Student: How does a nanobody grip a largely helical surface where greasy side chains mingle with polar and charged ones? Our target is a SWIM-type domain-containing protein from Achromobacter.

Target sequence: MANTVQITATPKPFVVFLRGLDARVARTKATGMFDDESRYMELGYSQMLAHVQGREDFSRGRDAENVPPLLADVAELASAWVDGWNAAEESIAMAECSCCYDGFGNPCPHHG

Starting nanobody: EVQLVESGGGLVQAGGSLRLSCVASGITISKYPVAWYRQPPGNERDWVATIYADYTFYADSVKGRFTVSRDNAKNTLYLQMNSLEPEDTATYYCWDYDNEIWGQGTLVTVSS

Tutor: It has to cover the greasy parts without stranding polar groups. All structures and binding effects here are computed, not measured. Numbering runs sequentially along each chain, not by an antibody scheme. Each round mutates the best binder so far, the baseline.

Student: What is the impact of threonine 50 to isoleucine with tyrosine 52 to threonine?

Tutor: Predicted binding decreases. Neither the start nor this CDR2 variant has a reliable pose, so contacts cannot say why.

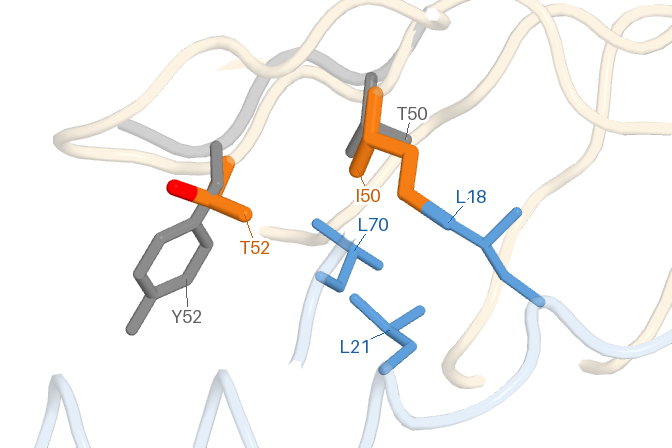
Threonine 50 to isoleucine and tyrosine 52 to threonine, old side chains (gray) overlaid on the new (orange), near target Leu18, Leu21 and Leu70 (blue). Throughout, dashed lines are the polar contacts of just the one model drawn; a bond that most other predictions lack is treated as absent in the text.

Student: Is tyrosine 52 to leucine with tyrosine 55 to arginine harmful or helpful?

Tutor: Harmful, by prediction. Two CDR2 rings go, but the placement stays too uncertain to interpret.

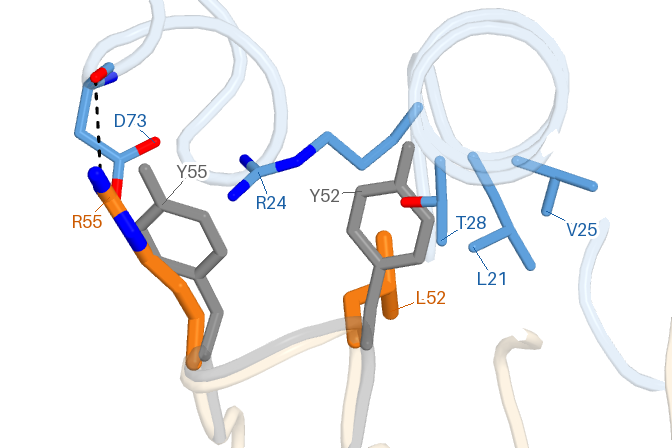
Tyrosine 52 to leucine and tyrosine 55 to arginine, overlaid in the new pose near target Leu21, Arg24 and Asp73.

Student: True or false: aspartate 98 to glutamate would outperform the baseline.

Tutor: False, it is predicted to underperform. This CDR3 acid lengthens, again without a dependable pose to explain the result.

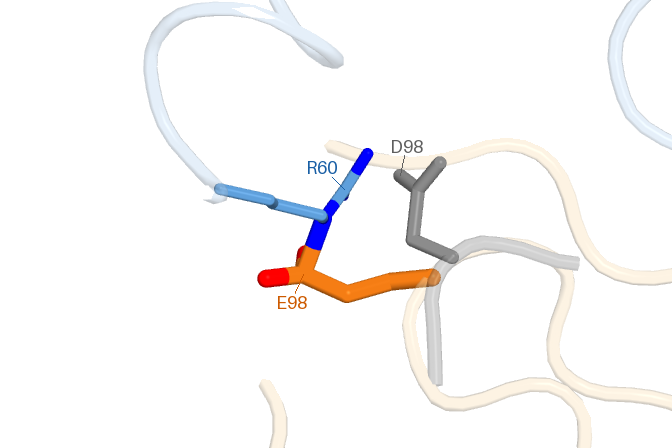
Aspartate 98 to glutamate, overlaid in the new pose near target Arg60.

Student: What's the verdict on tyrosine 52 to aspartate with phenylalanine 57 to arginine?

Tutor: Unfavorable: weaker predicted binding. Charges replace two CDR2 aromatics and the pose remains unresolved, so the start is still the baseline.

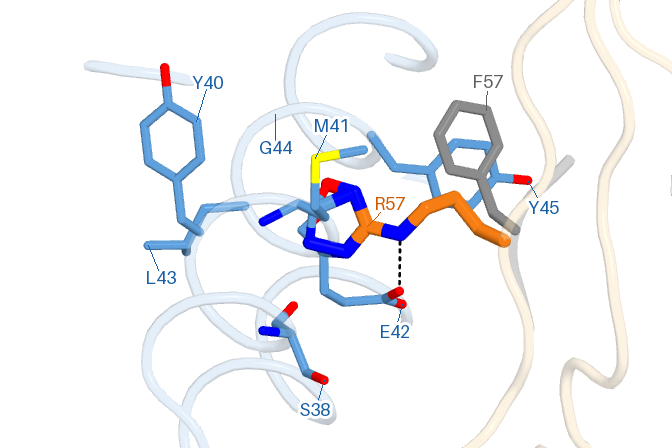
Phenylalanine 57 to arginine, overlaid in the new pose near target Tyr40, Met41 and Tyr45.

Student: What is the expected effect of tyrosine 55 to tryptophan?

Tutor: It is expected to enhance binding, and is kept. A credible pose emerges, with this CDR2 tryptophan against target Tyr40, Met41 and Gly44, hydrogen bonding to the Tyr40 backbone. Glycine probably leaves room on the helix for the broad indole.

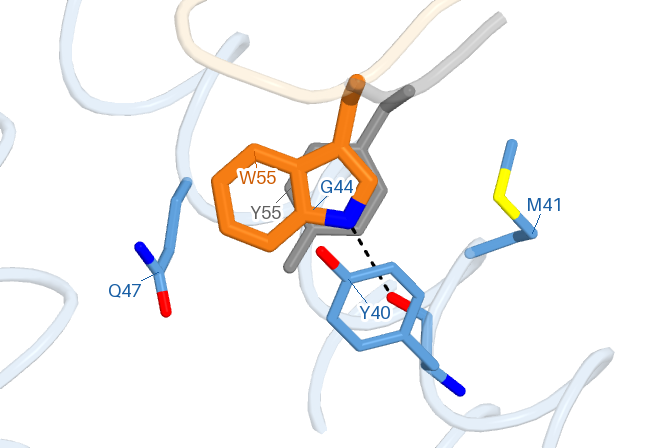
Tyrosine 55 to tryptophan beside target Tyr40, Met41, Gly44 and Gln47.

Student: How does glycine 26 to arginine with tyrosine 97 to phenylalanine affect binding?

Tutor: Modelled binding increases, and both carry forward. In CDR1, Arg26 reaches target Met94, where glycine had no steady contact. In CDR3, Phe97 rests on target Val52, which tyrosine only grazed, and its backbone hydrogen bonds to target Arg55. The pose shifts, adding contacts that include a hydrogen bond from binder Tyr32 to target Glu90. Neither mutation can be credited alone.

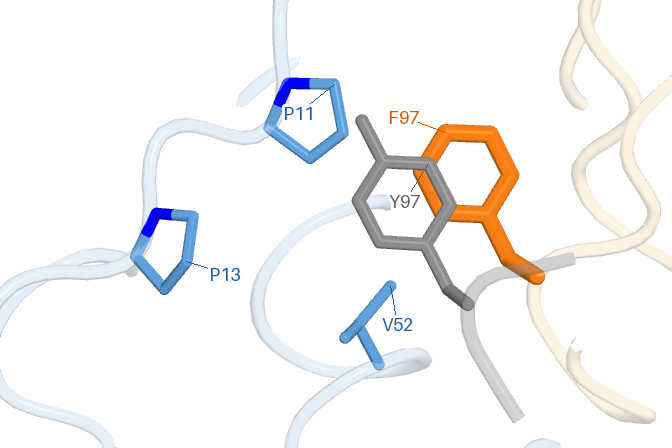
Tyrosine 97 to phenylalanine near target Pro11, Pro13 and Val52.

Student: Does tryptophan 55 to phenylalanine help or harm?

Tutor: It harms predicted binding. The smaller ring still meets target Tyr40 and Gly44 but loses Met41 and the backbone hydrogen bond, having no NH to donate. The binder shifts, and its Tyr32 lets go of target Glu90.

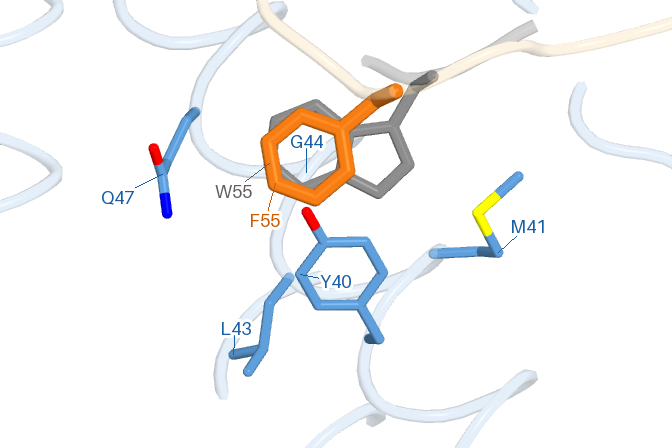
Tryptophan 55 to phenylalanine beside target Tyr40, Met41 and Gly44.

Student: True or false: phenylalanine 57 to isoleucine would beat the baseline.

Tutor: False, it is predicted to do far worse, with no trustworthy pose. This CDR2 ring covers target Met41, Gly44 and Tyr45, a surface that a branched chain presumably fits poorly.

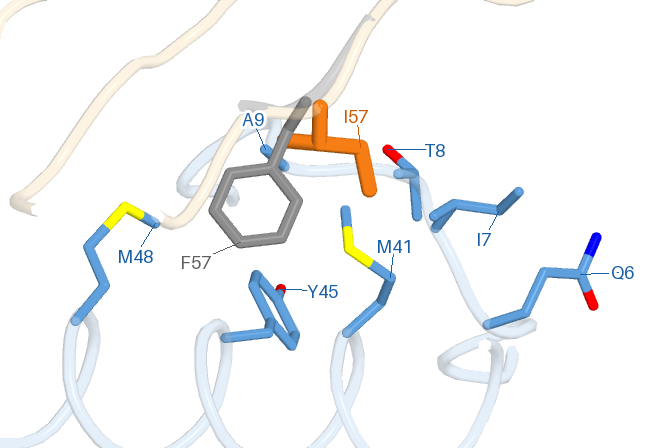
Phenylalanine 57 to isoleucine, overlaid on the earlier pose near target Met41, Tyr45 and Met48.

Student: What's the verdict on proline 33 to phenylalanine?

Tutor: Favorable: stronger predicted binding, and a new baseline. This CDR1 proline touched target Met48 and His51, whereas phenylalanine touches only Met48. However, the pose shifts: binder Tyr32 settles against target His51 and Asp83, and binder Tyr52 hydrogen bonds to the target's Gln47 backbone. These gains may outweigh losing hydrogen bonds to target Glu90 and Arg55 and contact with Thr8.

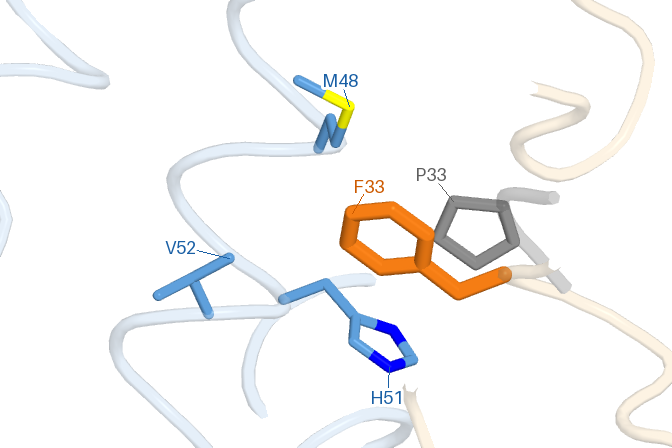
Proline 33 to phenylalanine beside target Met48, His51 and Val52.

Student: What should I expect from phenylalanine 33 to asparagine?

Tutor: It is expected to diminish binding. The small amide only brushes target Met48 and Val52, probably a poor match for their greasy side chains. Binder Tyr52 loses a hydrogen bond to target His51, though the binder's Asp98 backbone gains one to target Ser91.

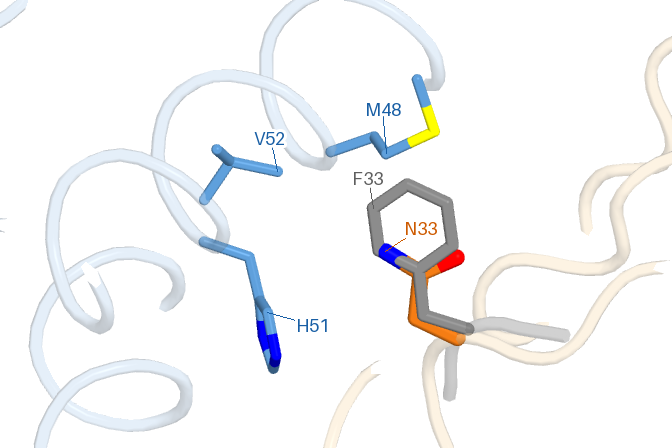
Phenylalanine 33 to asparagine beside target Met48, His51 and Val52.

Student: What is the impact of phenylalanine 33 to glutamine with phenylalanine 97 to tryptophan?

Tutor: Computed binding falls sharply. Glutamine retains contact with target Met48, but position 97 leaves target Val52 and Arg55 for Gln6 and Ile7. The binder moves, breaking its Tyr52 hydrogen bond to target His51. Tryptophan may be too bulky, though either mutation could be responsible.

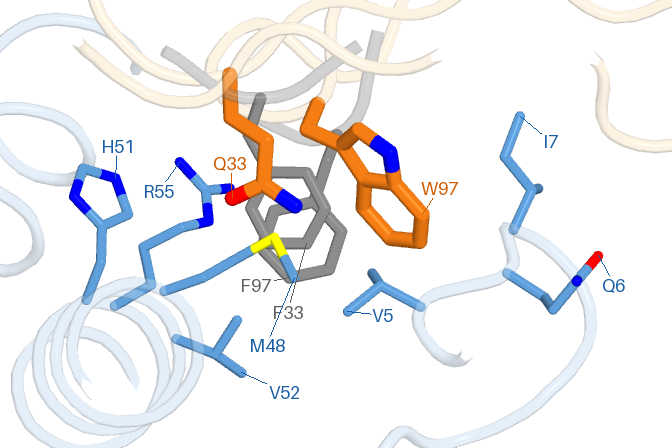
Phenylalanine 33 to glutamine and phenylalanine 97 to tryptophan near target Gln6, Ile7 and Met48.

Student: Is phenylalanine 97 to tyrosine harmful or helpful?

Tutor: Neither; the prediction is roughly neutral, so phenylalanine stays. Both rings lie against target Val52 and Arg55, suggesting the hydroxyl adds little. Binder Trp47, in the framework, picks up target Thr4 and Val5 without evident benefit.

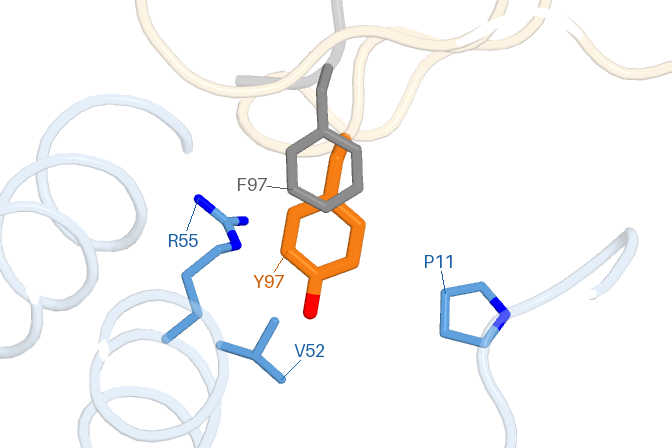
Phenylalanine 97 to tyrosine near target Pro11, Val52 and Arg55.

Student: True or false: tyrosine 32 to arginine with aspartate 98 to phenylalanine would outperform the baseline.

Tutor: False, predicted binding is far weaker, with no reliable pose. In the baseline, binder Tyr32 hydrogen bonds to target Asp83, while binder Asp98 hydrogen bonds to target His51 and forms a salt bridge with Arg55. Removing an acid and adding a positive charge plausibly upsets this network, but the effects are not separated.

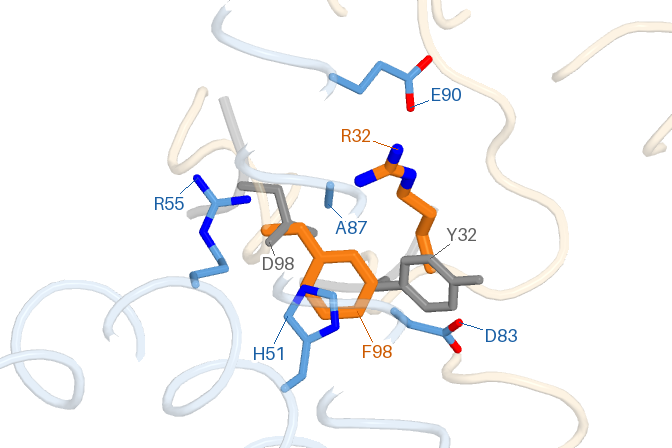
Tyrosine 32 to arginine and aspartate 98 to phenylalanine near target His51, Arg55 and Asp83.

Student: What's the verdict on tryptophan 55 to threonine?

Tutor: Unfavorable: much weaker modelled binding. Threonine still touches target Tyr40, Met41 and Gly44, but loses Leu43, Gln47 and the Tyr40 hydrogen bond. The pose shifts, and binder Tyr52 releases the target's Gln47 backbone. Both the indole's breadth and its NH seem to matter.

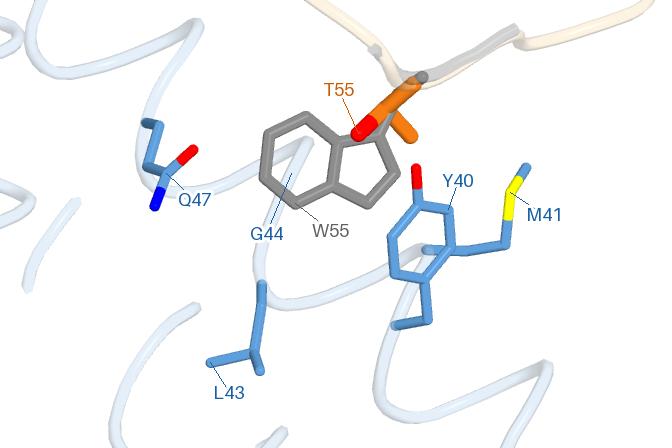
Tryptophan 55 to threonine beside target Tyr40, Leu43 and Gln47.

Student: What is the expected effect of tyrosine 52 to threonine alone?

Tutor: It is expected to diminish binding greatly, leaving the pose uncertain. Tyrosine spans target Gln47, Met48 and His51, hydrogen bonding to His51 and the Gln47 backbone. Threonine also has a hydroxyl but probably lacks the reach.

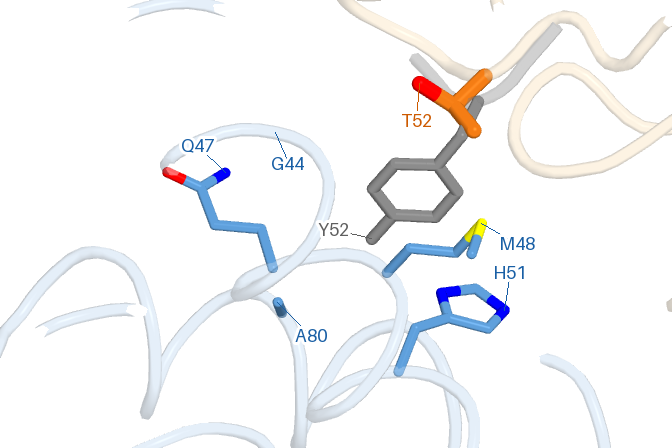
Tyrosine 52 to threonine, overlaid on the earlier pose near target Gln47, Met48 and His51.

Student: How does tyrosine 32 to glutamine with phenylalanine 97 to leucine affect binding?

Tutor: Predicted binding increases, and both are kept. In CDR1, Gln32 keeps target His51 but gives up Asp83, while binder Leu97 keeps target Arg55 but gives up Val52. Binder Phe33 gains target His51, and binder Phe57 gains target Met48. Smaller side chains may let those rings seat better, though neither mutation is tested alone.

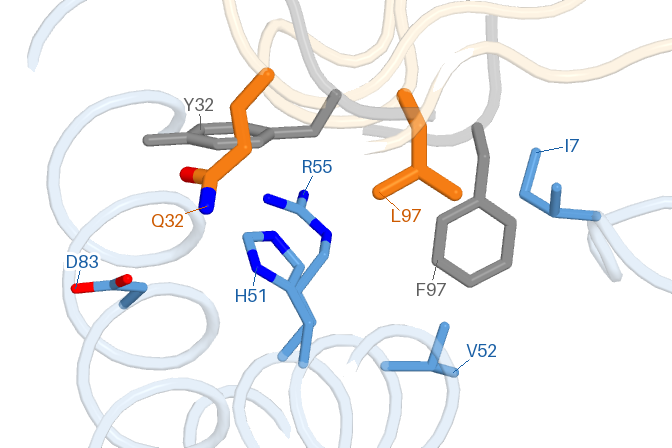
Tyrosine 32 to glutamine and phenylalanine 97 to leucine near target His51, Val52, Arg55 and Asp83.

Student: Does tyrosine 52 to phenylalanine help or harm?

Tutor: It harms predicted binding. Both rings contact target Gln47, Met48 and His51, and tyrosine shows no hydrogen bond in this baseline, so local contacts don't explain it. Elsewhere, binder Arg26 loses a salt bridge with target Asp102.

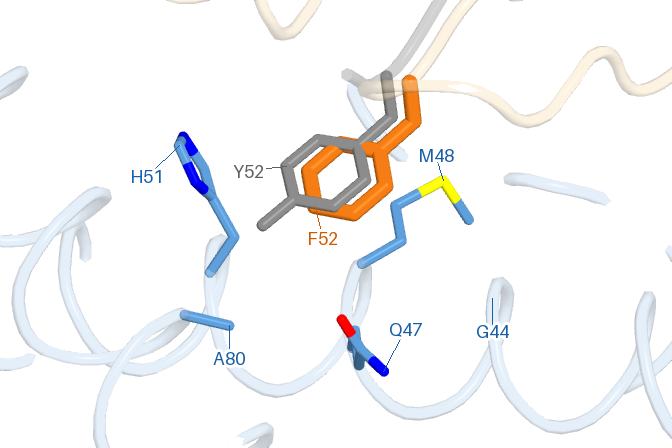
Tyrosine 52 to phenylalanine beside target Gln47, Met48 and His51.

Student: Which design comes out best?

Tutor: The one carrying Arg26, Gln32, Phe33, Trp55 and Leu97. It has a confidently modelled interface and is predicted to bind far better than the start.

Its sequence: EVQLVESGGGLVQAGGSLRLSCVASRITISKQFVAWYRQPPGNERDWVATIYADWTFYADSVKGRFTVSRDNAKNTLYLQMNSLEPEDTATYYCWDLDNEIWGQGTLVTVSS

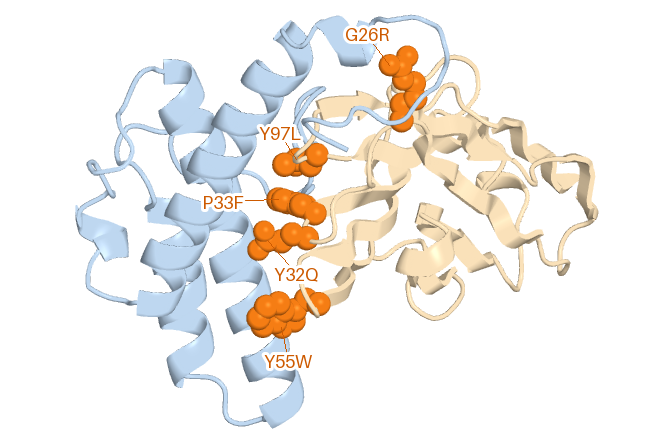
The final complex, with the target pale blue, the binder pale orange and side chains that differ from the start as orange spheres.

Student: So what does this target want from a binder?

Tutor: The predictions favor aromatics along the target's helical stretch from Tyr40 to Val52. On the binder, that means tryptophan at 55 for breadth and a backbone hydrogen bond, tyrosine at 52, and phenylalanines at 33 and 57 around target Met48. Charge pairs complete the interface: binder Asp98 and Glu100 with target Arg55, and binder Arg26 with target Asp102. At binder position 97, phenylalanine and tyrosine tie, while leucine does better when paired with Gln32.

The predictions disfavor shrinking any of the four aromatics, even by the hydroxyl of binder Tyr52. They also argue against pairing Gln33 with Trp97, or Arg32 with Phe98, in the binder.